# Designing a minibinder for an Actinomycetospora polyketide cyclase / dehydrase and lipid transport protein

Target sequence, possibly one domain of the protein: MARNLTSWAVTADDVPPATAAFIRRQGTTRGLDRDPLAEVTHGLRVDEETMARRPVGPRSERHTTEMLLTPELLIISYRQGVDDTALHVDPNARVSFHRLDQLEVAKPTVGLAKRAPGALPTPPQSVVSVTSTPLGGAQRTTRHVAAGIGPEVTRFREALDAAVERCRPPSL

Starting binder: MYFADSIELGDGSSYLFEFYDSKDKESRADVLKIDKKGDYSDKPIYIFNFKDKTFDEREKIVLEYVKNN

Predicted starting complex, target first:
């Protein structure tokens, strides 16, 4: 099964309406008291297409990840499919909210080369790996997001690094 | 697989969770062990097969695995 990644810059207004509503609802559930999408400064959308190898008929599955940066948060949303006109997100849609003042961003890597053997061929990609305890979560976790290669990915990563630095607590 | 999460343990090793979803509301998470040098197991050391679970429910199950292992 082959993977294809496409990445491009997005604004909050580019987030499909059903996905935006989902992000806002989940933000409220996690204790946000204002619209998390109102202050987005940078966004990166990654569409992944995976072609399943099958005896009968071709199959493709598409997934969309959006990383949205605000002055205080990194928002990572995921959904199946890329139908931006859908009225509802899919049942496997998810979003996490990461406070920048406790976020660690790993050095850039190419691919998920440390993945288990038997993983499908991976196209050229960068991986954004961020470590925090997400809002409403109980465990410090590293989230690994595959992104494409290109200037829009580089710009997003630079904005993320700068935002984390602005929010860094004073050294103790 | 479209998300991978890792959780570092007290000894510097980590669990890596690779999430796979299907259209049938069934989901799978493969668990790998990453040693402190960053090398991971050839095969999953455990596989979760979820049925009719939300992502939040699956996340709770995965975190309980970390506590018990």

All structures and outcomes here are computed predictions, and none comes from an experiment.

## Mutant 1

Ile7Thr, Asp21Ser, Asp56Ile and Leu63Phe together put the binder far behind the starting design in the prediction. Originally, Ile7 rests against the target's Gln139 and Thr141, Leu63 against Gln139 and Asp21 against Asn92, while Asp56 forms a salt bridge with the target's Arg30. The mutant has no reliable pose, so there are no new contacts to read and no swap to single out. The start remains the running best.

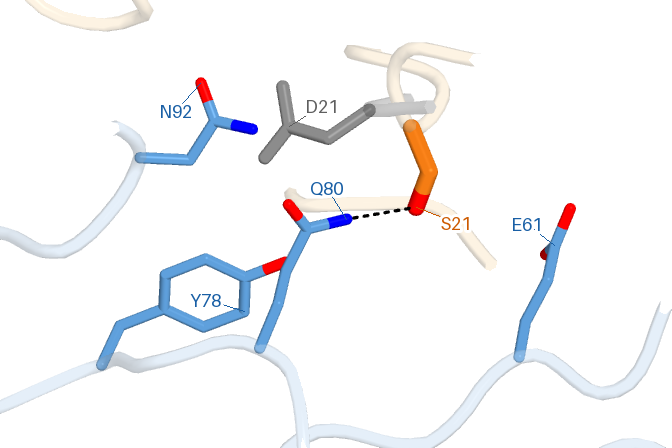
Asp21Ser near the target's Glu61, Tyr78, Gln80 and Asn92, with the old side chain gray, the new one orange and target residues blue. In every panel, a dashed line is a polar contact in that particular model; the text counts only contacts that most of the models share.

## Mutant 2

With Tyr2Phe, Leu32Tyr, Ile34Val and Phe55Trp, the design is predicted to bind more tightly. Position 2, in the first strand, sheds its hydroxyl and keeps the target's His63 and Tyr78 but leaves Arg94. On the helix, Trp55 lies against Arg94 as Phe55 did, and also reaches the target's Asn92, hydrogen bonding to its backbone. An indole offers both a broad face and an NH donor, which plausibly suits this spot.

The binder's Asp5 and Glu59 also gain salt bridges to Arg94. Positions 32 and 34 have no lasting target contact before or after. The credit cannot be divided, and all four swaps are carried forward.

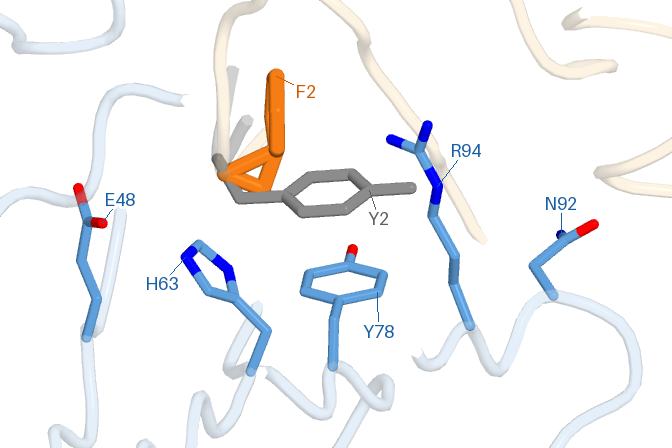
Tyr2Phe with the target's Glu48, His63, Tyr78, Asn92 and Arg94.

## Mutant 3

Asp21Ser, Trp55Asn and Leu63Thr are expected to hurt. Asn55 preserves the hydrogen bond to the target's Asn92 backbone and still meets Arg94, but no longer packs against Asn92. Ser21 trades packing on the target's Gln80 and Asn92 for a backbone hydrogen bond to Gln80. Thr63 only grazes the target's Gln139, which loses the binder's Ile7 while gaining a hydrogen bond from its Lys67. Every side chain has shrunk, so lost packing is a reasonable explanation. The running best stands.

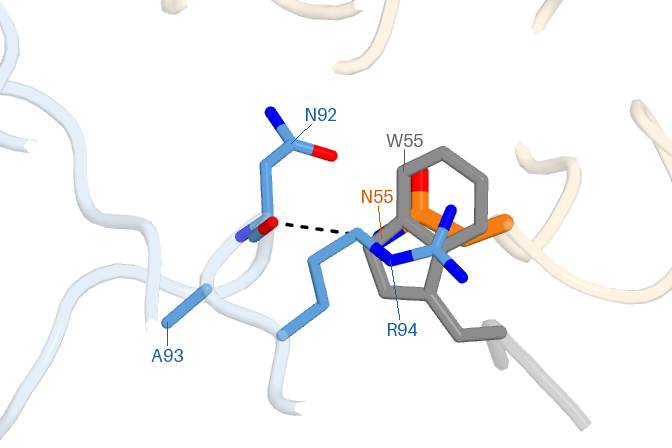
Trp55Asn beside the target's Asn92, Ala93 and Arg94.

## Mutant 4

Arg58Tyr alone is expected to make a much weaker binder. Arg58 reaches from the helix to hydrogen bond with the target's Asn92, whereas tyrosine finds no steady partner. The binder shifts, and although it picks up contacts at the target's Glu61, Gly137 and Ala138, Phe3 and Asp5 let go of Arg94 and Trp55 loses its bond to Asn92. The long, flexible arginine seems to secure this region in a way a rigid ring cannot, and it stays.

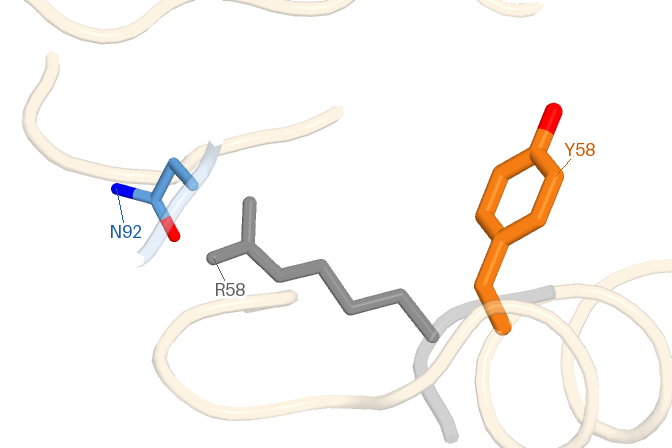
Arg58Tyr next to the target's Asn92.

## Mutant 5

Lys23Leu leaves predicted binding essentially unchanged. The lysine, in a binder loop, only brushes the target's Glu61 and Gln80. Leucine packs against the target's Arg59 and Glu61, and its backbone hydrogen bonds to Glu61. These added contacts bring no evident benefit, and the swap is not kept.

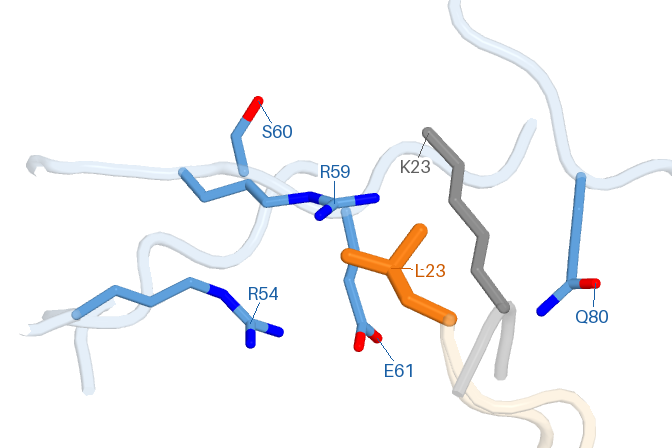
Lys23Leu among the target's Arg54, Arg59, Ser60, Glu61 and Gln80.

## Mutant 6

Combining Phe3Ile, Tyr20Met and Trp55Tyr sets the design far back in the prediction. Phe3 sits among the target's Tyr78, Arg94 and Arg143, and isoleucine exchanges Arg94 for Thr65. Tyr55 still touches Arg94, but hydrogen bonds to Arg143 and abandons Asn92. Met20 loses the tyrosine's faint contact with the target's Arg115.

In the first strand, Phe2 gains contacts with the target's Glu48 and Ala146, while Ala4 loses packing on His144 and Asp5 loses Thr141 and Arg94. Aromatic faces pack well against arginine, so altering two of them around Arg94 may be the cost. None of the swaps is retained.

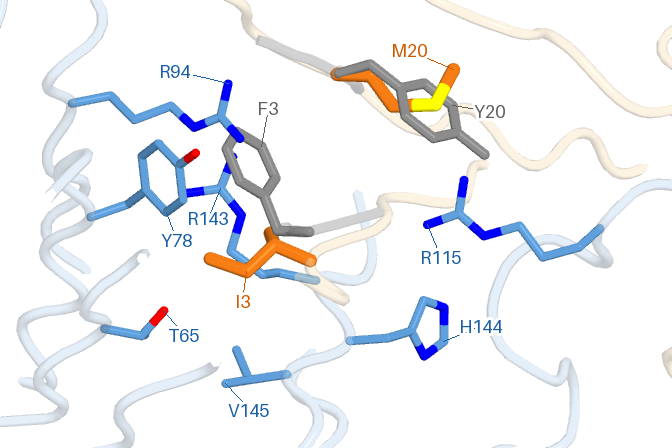
Phe3Ile and Tyr20Met with the target's Thr65, Tyr78, Arg94, Arg115 and Arg143.

## Mutant 7

Ser27Leu comes out ahead in the prediction and becomes the running best. This residue, in the third strand, has only a glancing contact with the target's Asn92 as either serine or leucine, so its own contacts do not explain the gain. The pose does shift, and the larger, nonpolar side chain may act indirectly on how the binder sits.

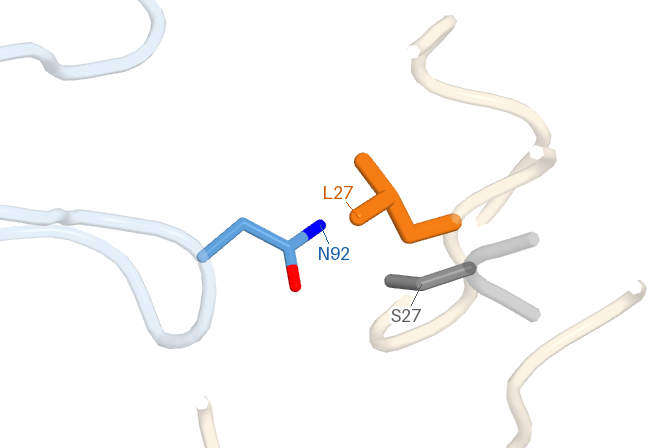
Ser27Leu near the target's Asn92.

## Mutant 8

Lys23Ala, Lys25Gly and Glu59Asp together are expected to give a stronger binder. In the running best, Lys23 and Glu59 have no steady target contact, and Lys25 leans on the target's Pro91. Now the backbone of Ala23 hydrogen bonds to the target's Glu61, that of Gly25 bonds to Asn92, and Asp59 forms a salt bridge from the helix to Arg94.

The pose moves again, bringing the binder's Met1 to the target's Glu48 and Gly118, and Phe2 to Asn92. Trimming the lysines may let the backbone approach more closely, while also removing positive charge near an arginine-rich surface. No swap is tested alone, and all three are carried forward.

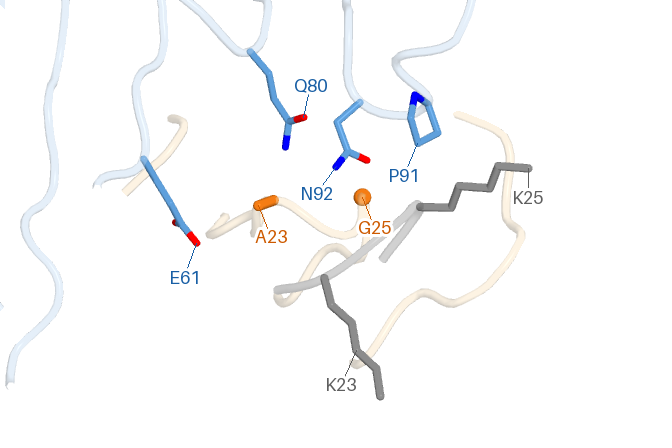
Lys25Gly and Lys23Ala with the target's Glu61, Gln80, Pro91 and Asn92.

## Mutant 9

The set Met1Asp, Ala4Ile, Asp5Leu and Gly25Asn is predicted to bind far more weakly, and yields no trustworthy pose. In the running best, Ala4 pairs backbone to backbone with the target's His144, and Asp5 packs on Thr141 and forms a salt bridge with Arg143. Met1 and Gly25 hydrogen bond through their backbones to the target's Glu48 and Asn92. Leucine cannot supply the salt bridge, and an aspartate near Glu48 could be repelled, but these are only candidate causes. The set is dropped.

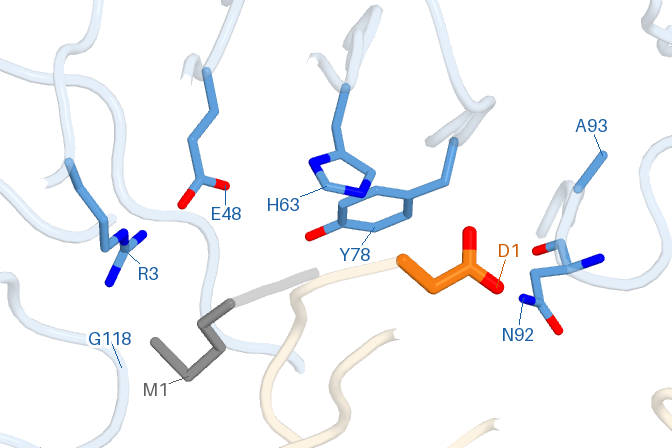
Met1Asp, laid onto the earlier design's pose, with the target's Arg3, Glu48, His63, Tyr78 and Gly118.

## Mutant 10

Asp5His, Glu18Thr, Ala23Gly and Tyr32Asn are expected to hurt badly. Again no dependable pose emerges. The swaps remove the acids that pair with the target's Arg143 (Asp5) and Arg115 (Glu18), which is a plausible cause. However, glycine may also loosen the loop where Ala23 bonds to the target's Glu61, and Tyr32, which merely skims Arg115, could matter to the binder's own fold. The running best is unchanged.

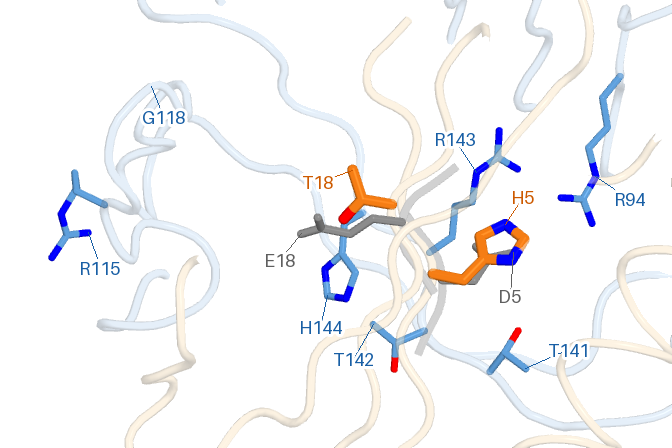
Asp5His and Glu18Thr with the target's Arg94, Arg115, Thr141, Arg143 and His144.

## Mutant 11

On its own, Glu18Gln falls behind in the prediction. Glutamine keeps nearly the same shape without the charge, and this second-strand position goes from a salt bridge with the target's Arg115 to no steady contact. The binder's Met1, Ser6 and Asp21 also lose packing, and a new bridge from Asp56 to the target's Arg30 does not compensate. The negative charge itself appears to matter, so Glu18 stays.

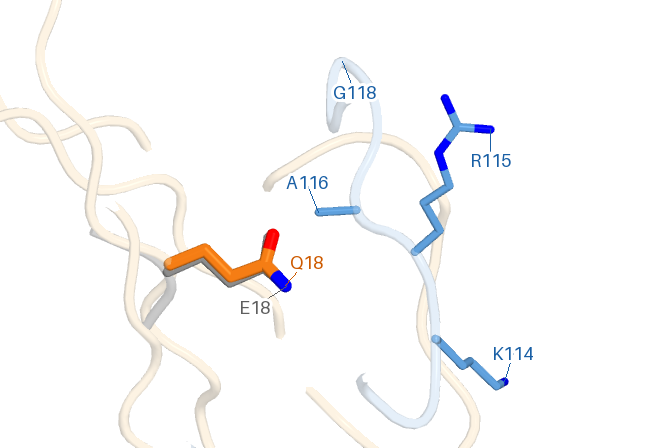
Glu18Gln beside the target's Lys114, Arg115, Ala116 and Gly118.

## Mutant 12

Phe2Tyr, Ala4Val and Gly25Lys yield what is expected to be a weaker binder. Tyr2 keeps the phenylalanine's partners, and adds the target's Arg79 and a hydrogen bond to the Asn92 backbone. Val4 pairs with the target's His144 just as alanine does. Lys25, however, lacks the glycine's bond to Asn92, while Met1 loses its bond to the target's Glu48 and Ser6 its packing on His144. Extra bulk may disturb the fit, though which swap is responsible is unclear. All three are discarded.

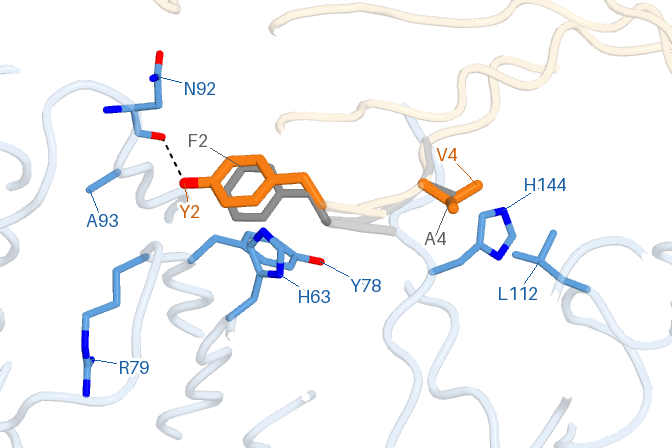
Phe2Tyr and Ala4Val with the target's His63, Tyr78, Arg79, Asn92 and His144.

## Mutant 13

Gly25Ala makes no real difference to the prediction. The backbone hydrogen bond to the target's Asn92 disappears, and the binder's Asp21 loses both its packing on Gln80 and an unfavorable approach to the like-charged Glu61. That bond therefore seems dispensable, or its loss is offset, and it is unlikely to explain the previous result alone. Glycine remains in the running best.

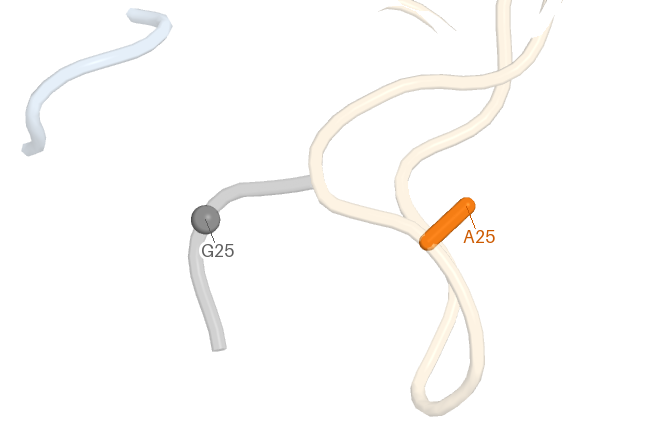
Gly25Ala, with the old binder laid onto the new pose and no target residue close enough to draw.

## Mutant 14

With Met1Pro, Leu16Met, Tyr40His and Asp59Gly, the design lands far behind in the prediction. Pro1 leaves the target's Glu48 and Gly118 for Glu61 and His63, and Met16 loses the leucine's contact with Pro117. In a binder loop, His40 still touches the target's Lys114 but lacks the tyrosine's hydrogen bonds to Lys114 and the Arg115 backbone. Gly59 gives up the salt bridge to Arg94 and may also destabilize the helix.

The pose shifts, and the binder's Phe2, Asp21 and Ala23 lose contacts too. The damage is too widespread to assign to one swap, and none is kept.

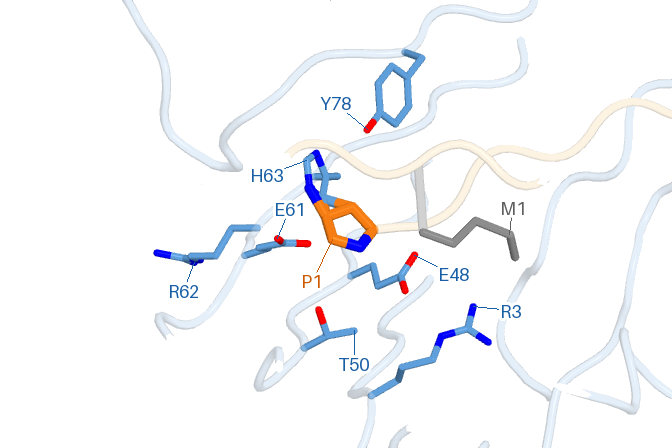
Met1Pro with the target's Arg3, Glu48, Thr50, Glu61, His63 and Tyr78.

## Mutant 15

Predicted binding is much weaker with Phe3Gln, Asp5Leu, Leu27Ile and Asp59Asn, and the complex cannot be placed with confidence. The mutant removes both the ring lying against the target's Tyr78, Arg94 and Arg143 and the acids that pair with those arginines. It also changes the branching of Leu27, which by now packs on the target's Asn92. Stripping the arginines of their partners is the likeliest explanation, though it is not isolated. The running best holds.

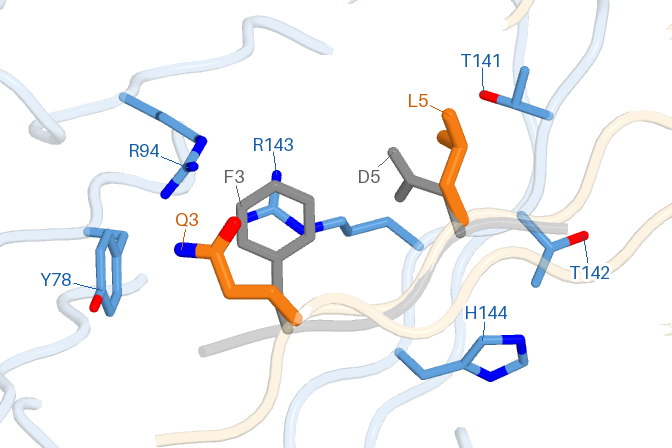
Phe3Gln and Asp5Leu with the target's Tyr78, Arg94, Thr141, Arg143 and His144.

## Mutant 16

Leu27Tyr is predicted to bind more weakly. Tyrosine packs on the target's Asn92 as leucine does and adds a hydrogen bond to it. Elsewhere, Phe3 gains the target's Ile76, but Phe2 loses Asn92, Met1 its bond to Glu48 and Ser6 its packing on His144. The ring may be too large to leave the first strand undisturbed, and leucine stays.

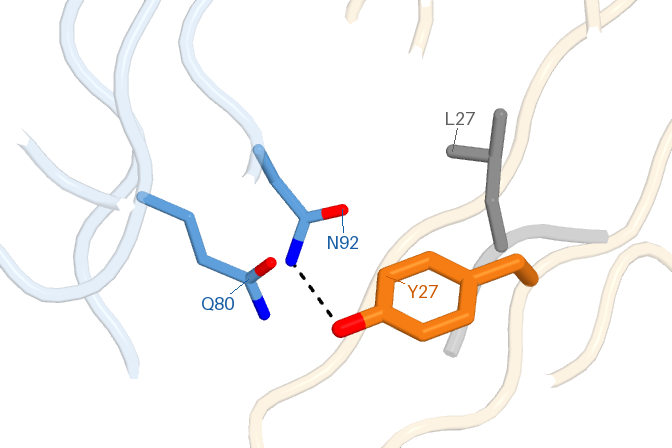
Leu27Tyr with the target's Gln80 and Asn92.

## The overall best and what the target wants

The best design is mutant 8, which carries Tyr2Phe, Lys23Ala, Lys25Gly, Ser27Leu, Leu32Tyr, Ile34Val, Phe55Trp and Glu59Asp. It has a confidently modelled interface and is predicted to bind far more tightly than the start.

Final binder: MFFADSIELGDGSSYLFEFYDSADGELRADVYKVDKKGDYSDKPIYIFNFKDKTWDERDKIVLEYVKNN

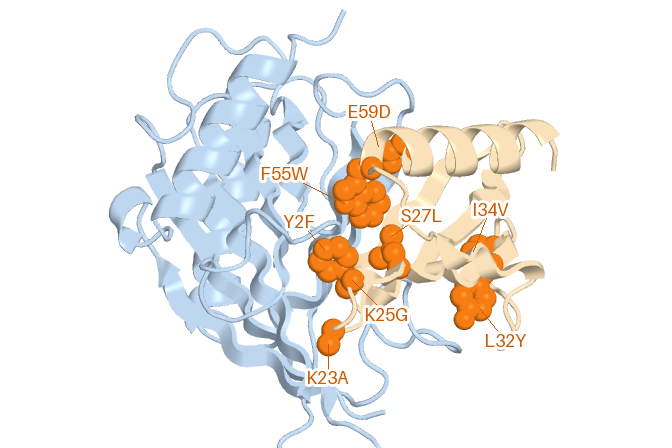
The final complex, with the target pale blue, the binder pale orange and side chains that differ from the start as orange spheres.

The predictions favor a binder whose first strand pairs with the target's Thr142 and His144 through the backbones of Ser6 and Ala4. Aromatic rings at binder positions 2 and 3 cover the target's His63, Tyr78, Arg94 and Arg143. Acids at binder positions 5, 18 and 59 meet the target's Arg143, Arg115 and Arg94 respectively, although only Glu18 is tested alone. The binder's Tyr40 and Asp42 hold the target's loop around Lys114.

Around the target's Asn92, the models prefer a broad, hydrogen-bonding tryptophan at binder position 55, arginine at 58, and leucine over serine or tyrosine at 27. Small residues suit positions 23 and 25, with some latitude, since leucine at 23 and alanine at 25 each make little difference.

They disfavor neutralizing the acids, putting tyrosine at 58, and combinations that take away Phe3 or Trp55. An added hydrogen bond is no guarantee of tighter predicted binding, particularly when it comes at the expense of contacts along the first strand.